The target was peptidyl-tRNA hydrolase from Hymenoptera.

Target sequence: MVIVVRSDLPMGKGKTAAQCAHAALECCRQTLNNKKKQLMFESWLRCGQPKIVVKIPNEEELLILAGKAERAGLITAIIKDAGITQLKPGTVTVVGIGPGFNETIDSLTSRLKLL

Starting nanobody, numbered sequentially along its chain: QVQLVESGGGVVQPGRSLRLSCAASGFTYVVPSMGWYRQAPGKQRELVARIFITVGVKNYADSVKGRFTISRDNSKNTMYLQMNSLKPEDTAVYYCAAVEEDDSGKATTYWGQGTQVTVSS

Modelled complex:
Amino acid sequence: MVIVVRSDLPMGKGKTAAQCAHAALECCRQTLNNKKKQLMFESWLRCGQPKIVVKIPNEEELLILAGKAERAGLITAIIKDAGITQLKPGTVTVVGIGPGFNETIDSLTSRLKLL
Amino acid sequence: QVQLVESGGGVVQPGRSLRLSCAASGFTYVVPSMGWYRQAPGKQRELVARIFITVGVKNYADSVKGRFTISRDNSKNTMYLQMNSLKPEDTAVYYCAAVEEDDSGKATTYWGQGTQVTVSS
């Protein structure tokens, strides 16, 4: 699983952590609707739920990456802020990708720097 | 050969509506996004509305939010801009744009020729 965070938003550490948690939960929720995804999810759980958090410069690059992940058949979770913080309601903050095959996820995300 | 053809422009009174259409054809590769831009005389071209096609997320310029709606008909490969409550400040040439991304990840932006929208009393 890779969690992609916008680096152009004024989010504090706690807000960033909460948004990443939302992304992980939404990715997991999406596995419940697909038997093939459930098998991948269970394997990921057994391997210790590996997660990497990376950063991306802006919303355009984030949403294009989310589109690539979705077209590759990966679980993709787009997280929007509810507007209780410094951000406008509906601001896209984080995208969760996976769980899925490491090769497929790496082909999309390996160029991105760690948060 | 990629072609983007805008239609639906015209002259209207303030407060009226127009619907722009963009017929798109000739793409070889994936199109991650399409959008509408506008350019008034002596000004830089600005983003009006954009749709990220696979994920369905839409962006709007603050000056048009709540008045304009971007949409797409997948079956016809046509993008629309519904423009409500038009103001004189909306007067511009409106351009359709599409981003095509090839197999190597190289992005190319294609532009239509534009359609004039004039809002005058």

All structures and binding outcomes described here were predicted by computation, and none was measured in an experiment.

The first candidate, F52V in the nanobody's CDR2, was predicted to be strongly deleterious relative to the starting design, which served as the baseline. F52 had rested against target E60, L63 and I64, whereas the variant could not be placed reliably on the target. Valine is also hydrophobic, but was probably too short to cover the same stretch of helix.

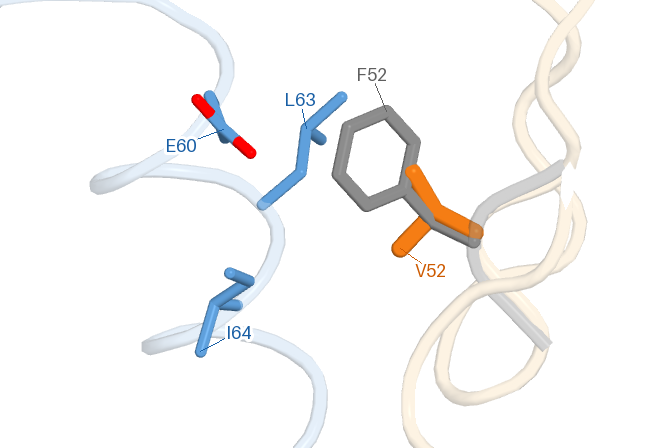
F52V is shown in the baseline pose beside target E60, L63 and I64, with the old side chain gray, the new one orange and target residues blue. Here and below, any dashes link polar atoms that lie close in one sampled model; the description keeps to bonds found in a majority of the models.

V55Y, also in CDR2, came out far behind in the prediction. V55 had fitted against target A66, on a helix, and I78, on a strand. No dependable binding mode emerged with tyrosine, suggesting that this site had too little room for a large ring.

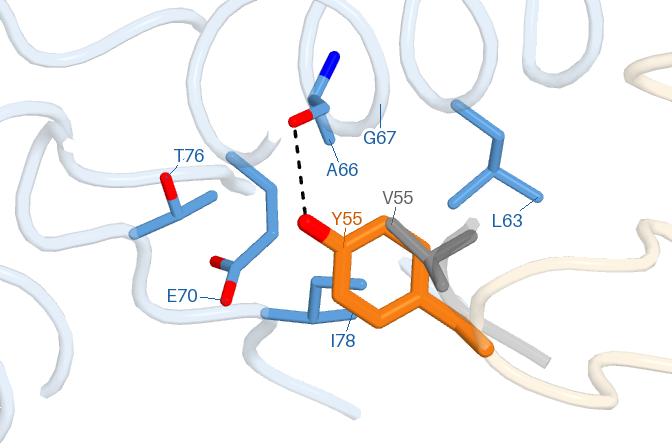
V55Y is shown with target L63, A66, G67, E70, T76 and I78.

With I53T+T54A+G105D, the modelled interaction became weaker. Only T54, in CDR2, had made steady contact, lying against target G67 and E70 and hydrogen-bonding to R71. An alanine side chain cannot form such a bond, but the variant's placement was uncertain, and the changes at 53 in CDR2 and 105 in CDR3 may also have contributed.

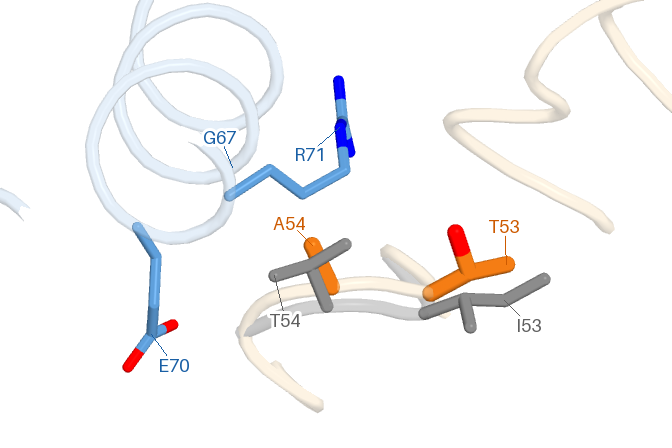
T54A and I53T appear near target G67, E70 and R71.

The CDR2 change V57W was predicted to be neutral and was not retained. Valine had touched target L63, while tryptophan met A66, G67, E70 and I78 in a shifted pose. Binder S33 gained contact with target E60 and I64, including a hydrogen bond to E60. However, binder V30 left target R71, and T54 lost its contact with G67 and its hydrogen bond to R71. The gains and losses appeared to cancel.

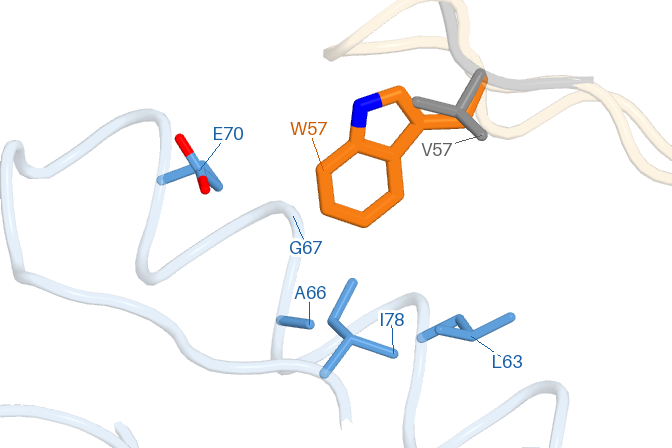
V57W is drawn with target L63, A66, G67, E70 and I78, with the baseline superimposed on the new pose.

V30D, in CDR1, came out level with the baseline in the prediction. The valine's contact with target R71 gave way to a salt bridge with the same residue. Aspartate complements arginine, but the cost of drawing charged groups out of water may have offset their attraction.

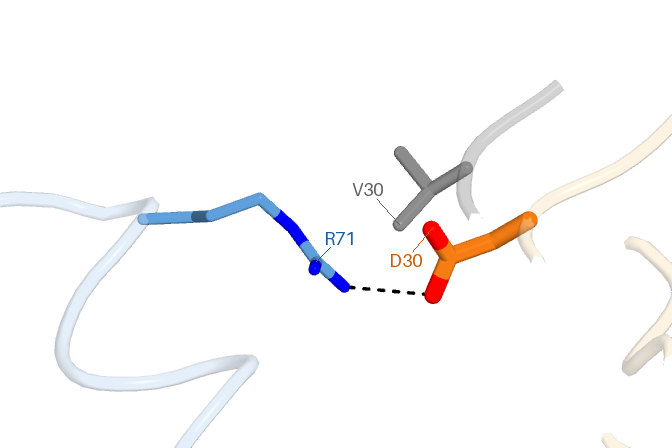
V30D is shown beside target R71.

A107L, in CDR3, was predicted to be beneficial and became the new baseline. Alanine had made no steady contact, whereas leucine reached target I64, plausibly burying more hydrophobic surface on the helix. Binder E101 also settled against target K68 and gained a salt bridge to R71, while framework K65 no longer lay near the like charge of target K88. Some of the benefit may therefore have been indirect.

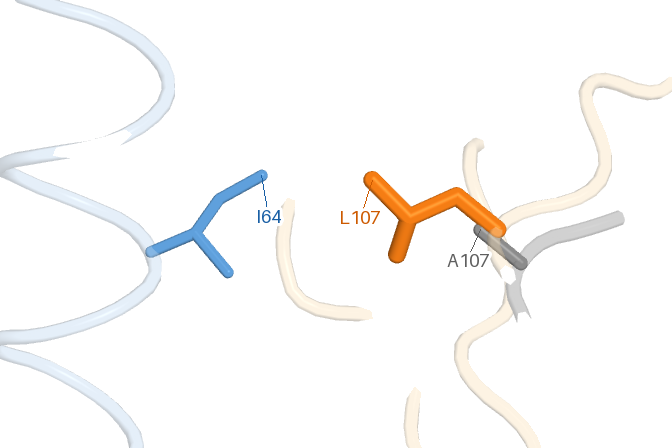
A107L is shown beside target I64.

On this background, G105T left the modelled interaction essentially unchanged. Threonine, like glycine before it, only grazed target K68 from CDR3, and binder E101 lost its salt bridge to target R71. The small side chain apparently added little, and glycine was kept.

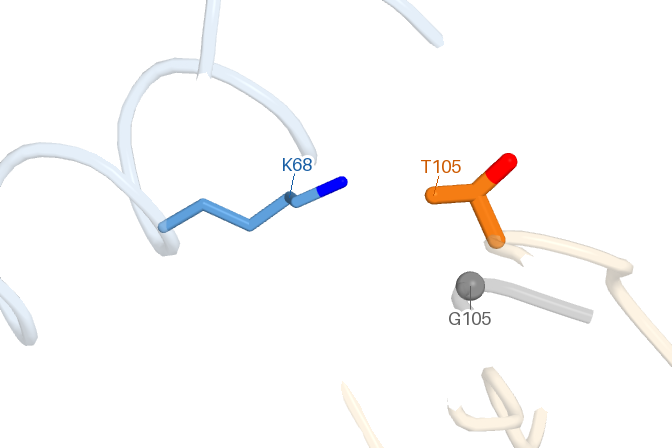
G105T appears next to target K68.

V55Y, now tried in the presence of L107, was again predicted to be strongly deleterious. In place of the valine's fit against target A66 and I78, there was no credible arrangement of the complex. The repeated result pointed to a local constraint in CDR2 that the added CDR3 contact could not overcome.

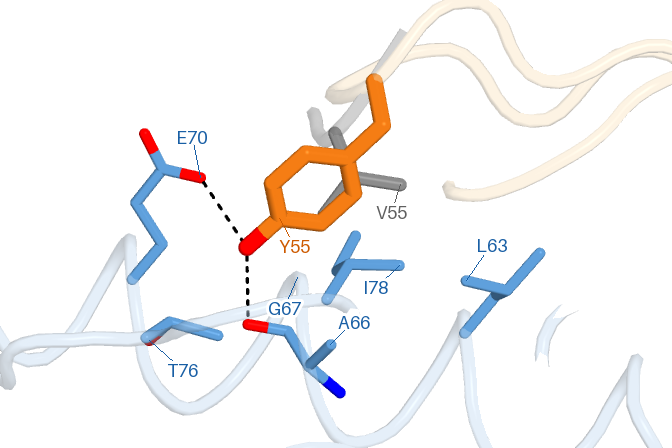
V55Y is drawn among target L63, A66, G67, E70, T76 and I78.

F52Y was neutral in the prediction and was not adopted. Tyrosine kept the ring's contacts with target E60 and L63, though not with I64. Binder R50 lost its salt bridge to target E60, and binder E101 lost its packing against K68 and its bridge to R71. Set beside F52V, this tolerance suggested that a large aromatic side chain mattered more than these particular contacts.

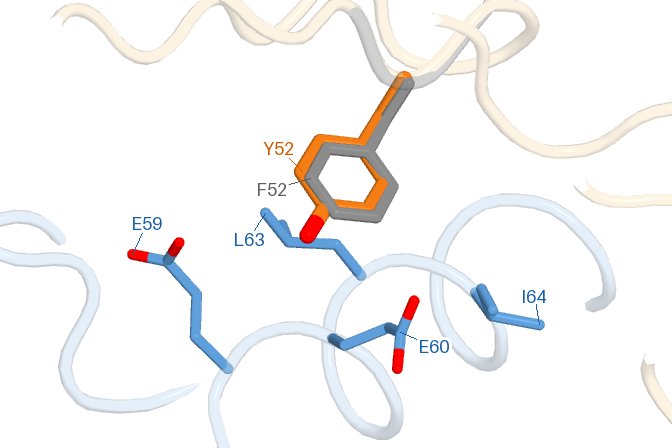
F52Y is shown with target E59, E60, L63 and I64.

The CDR2 combination R50H+V55N+V57F made the modelled interaction much weaker. In the baseline, R50 had paired with target E60, V55 had contacted A66 and I78, and V57 had touched L63. The variant had no trustworthy pose. Loss of positive charge, a polar amide at a hydrophobic site and added bulk were all possible causes, and they could not be separated.

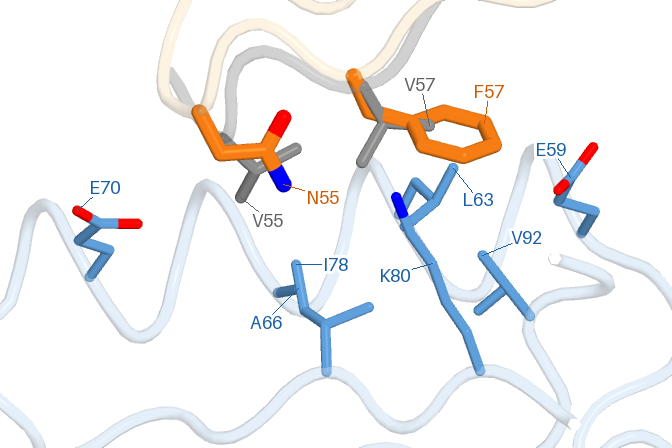
V55N and V57F are overlaid on the baseline pose with target E59, L63, A66, E70, I78, K80 and V92.

S33Y+E101D+G105Y came out ahead in the prediction, and all three changes joined A107L in the baseline. In CDR1, where serine had lacked a steady partner, Y33 lay against target E60 and hydrogen-bonded to it. In CDR3, Y105 rested on target K68, which glycine had only brushed, and the shorter D101 kept the salt bridge to K68 but gave up the packing there and the bridge to R71. Binder R50 lost its bridge to target E60, and F52 its contact with I64. The surface added by the tyrosines may have outweighed these losses, although this candidate isolated no single change.

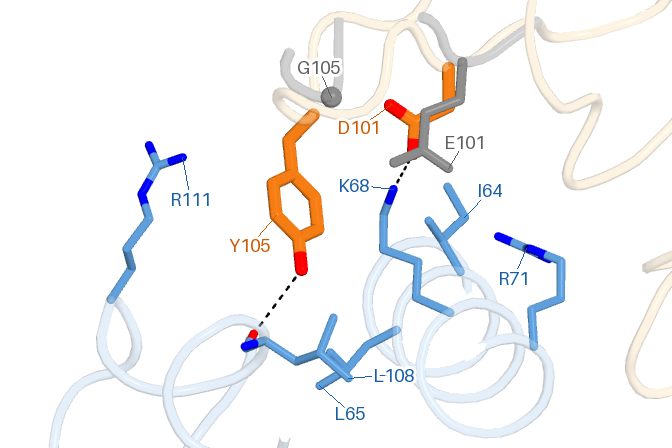
E101D and G105Y are shown with target I64, L65, K68, R71, L108 and R111.

V57Y+D101K+L107Y was predicted to be highly deleterious. V57 and L107 had contacted target L63 and I64, respectively, and D101 had paired with target K68. Lysine at 101 would set one positive charge against another, and the tyrosines might crowd the helix, but without a reliable model of the complex neither explanation could be confirmed.

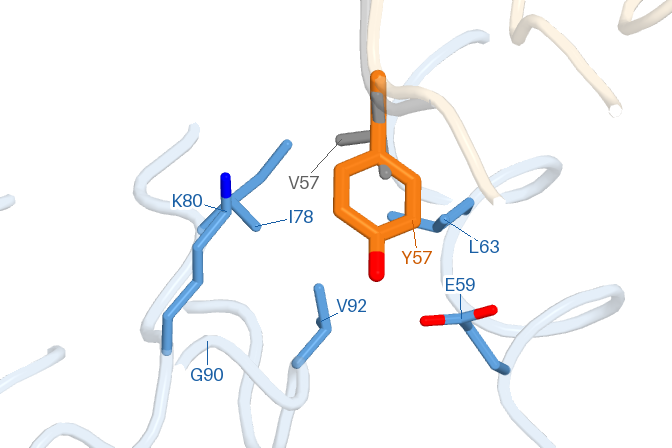
V57Y is overlaid on the baseline pose with target E59, L63, I78, K80, G90 and V92.

The reversion D101E made no appreciable difference to the prediction, so aspartate stayed. Both acids formed a salt bridge with target K68, implying that charge counted for more than length here. The earlier gain therefore probably came from S33Y, G105Y or both.

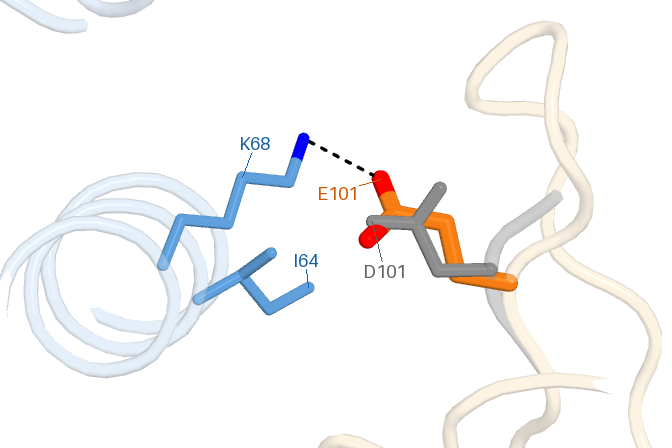
D101E appears beside target I64 and K68.

F52V+T54V+Y105E fell far behind the baseline in the prediction. It removed the ring that had covered target E60 and L63, the hydroxyl of the threonine that had hydrogen-bonded to R71, and the ring that had rested on K68. No convincing pose remained. F52V had been very damaging alone in the starting design and might have sufficed, leaving the effects of the other changes unresolved.

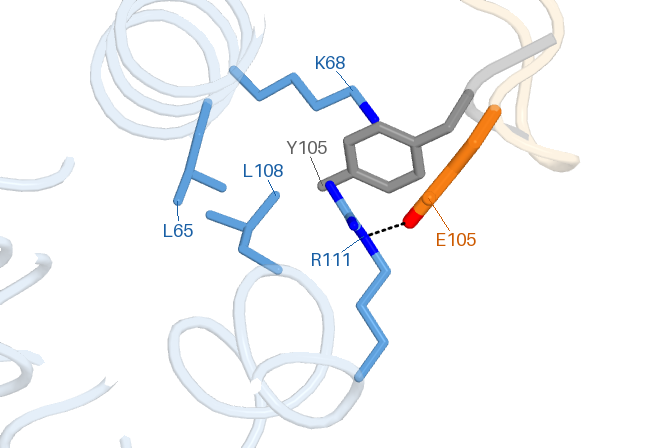
Y105E is shown with target L65, K68, L108 and R111.

The modelled interaction became much weaker with V30N+T54N+D101W. N30 stayed against target R71 and added a hydrogen bond to it. N54 touched target G67 and R71 rather than G67 and E70, and its hydrogen bond went to the G67 backbone instead of R71. W101 lay against target K68 but could not form a salt bridge. Binder Y105 and L107 lost their contacts with target K68 and I64, although R50 regained its bridge to E60. The tryptophan may have disturbed CDR3, but its effect was not tested separately.

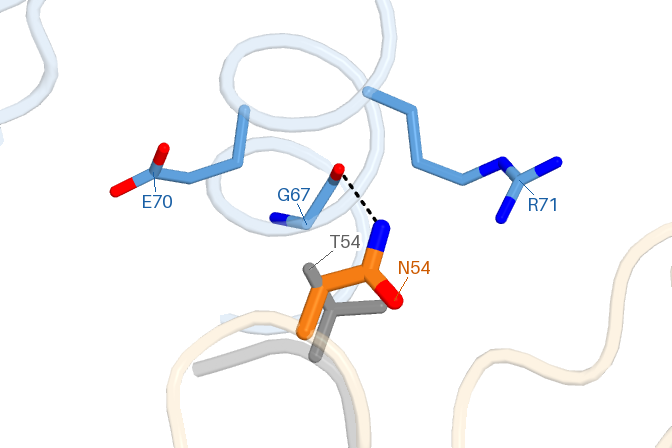
T54N is drawn beside target G67, E70 and R71.

N59K, in CDR2, was predicted to be deleterious. Binder N59 had hydrogen-bonded to target E59, and the lysine instead lay along that glutamate and formed a salt bridge with it. Meanwhile, binder R50 lost the bridge it had made to E59 in this baseline. The lysine may thus have displaced an existing partner while bringing extra positive charge close to it.

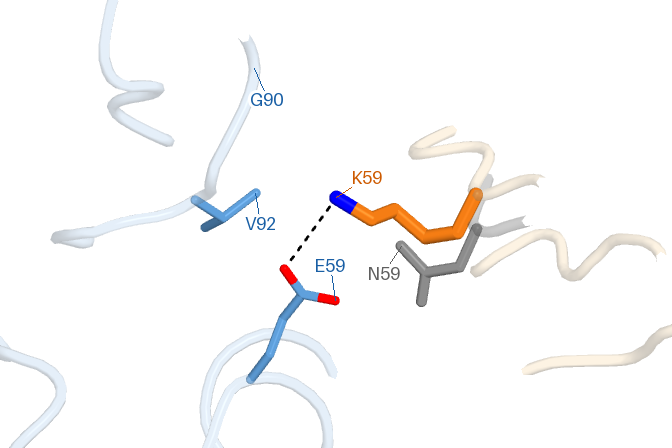
N59K is shown with target E59, G90 and V92.

P32F+D101Y+Y105I came out far behind in the prediction. P32, in CDR1, had contacted target I64, while D101 and Y105 had both engaged K68. The variant's position on the target was unresolved. Replacing proline could have altered the loop's shape, and the CDR3 changes removed an acid and replaced a ring beside the target lysine, but their separate costs were unknown.

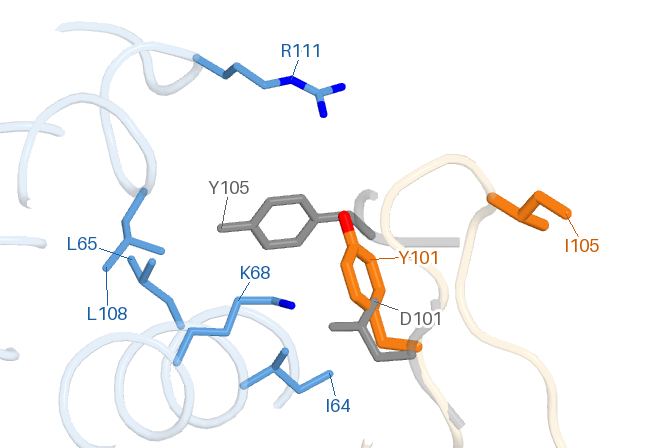
Y105I and D101Y are overlaid on the baseline pose with target I64, L65, K68, L108 and R111.

For R50I+D103E+Y105R, the predicted effect was strongly deleterious. R50 had formed a salt bridge with target E59, and CDR3 residue D103 another with K68, against which Y105 also lay. No well-defined complex was obtained. Isoleucine could not preserve the pairing with E59, and arginine at 105 may have been repelled by K68. D103E conserved the charge, but a contribution from it could not be excluded.

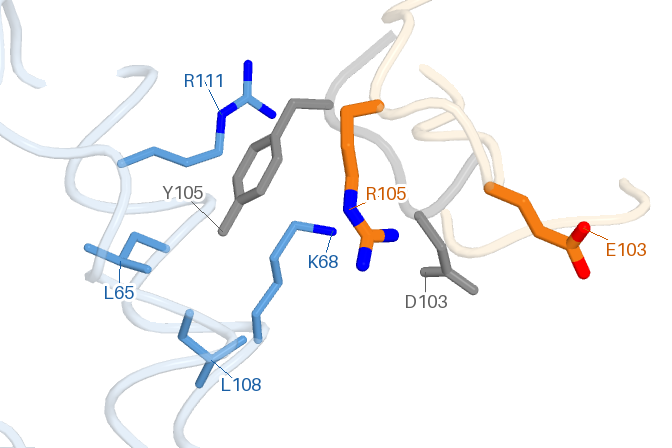
Y105R and D103E are overlaid on the baseline pose with target L65, K68, L108 and R111.

The best design overall carried S33Y+E101D+G105Y+A107L. It came out far ahead of the starting nanobody in the prediction, and its interface was modelled with moderate confidence.

Final sequence: QVQLVESGGGVVQPGRSLRLSCAASGFTYVVPYMGWYRQAPGKQRELVARIFITVGVKNYADSVKGRFTISRDNSKNTMYLQMNSLKPEDTAVYYCAAVEDDDSYKLTTYWGQGTQVTVSS

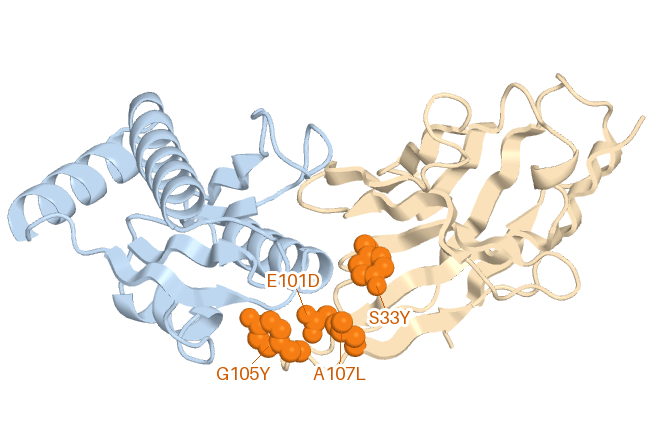
The whole final complex is shown with the target in pale blue, the nanobody in pale orange and the side chains that differ from the start as orange spheres.

Taken together, the predictions favored a binder that covered the target's hydrophobic L63, I64, A66 and I78 with side chains of suitable size. This meant an aromatic ring at binder position 52, a compact valine at 55 and a leucine at 107 that joined P32 against target I64. Position 57 accepted valine or tryptophan, and position 30 valine or aspartate. Around these contacts, the favored arrangement matched the target's charges, with binder R50 and N59 facing E59, T54 hydrogen-bonding to R71, framework D62 pairing with K88, and D103 and either acid at 101 meeting K68. Tyrosines at 33 and 105, against target E60 and K68, were supported only as a pair.

The clearest changes to avoid, according to the predictions, were shrinking F52 to valine, enlarging V55 to tyrosine and placing a lysine at 59. Candidates that replaced T54 or R50, or removed the acid at 101, also fell behind, although each carried other changes as well. A new salt bridge was not in itself enough to strengthen the modelled interaction, and its value appeared to depend on which existing contacts it replaced.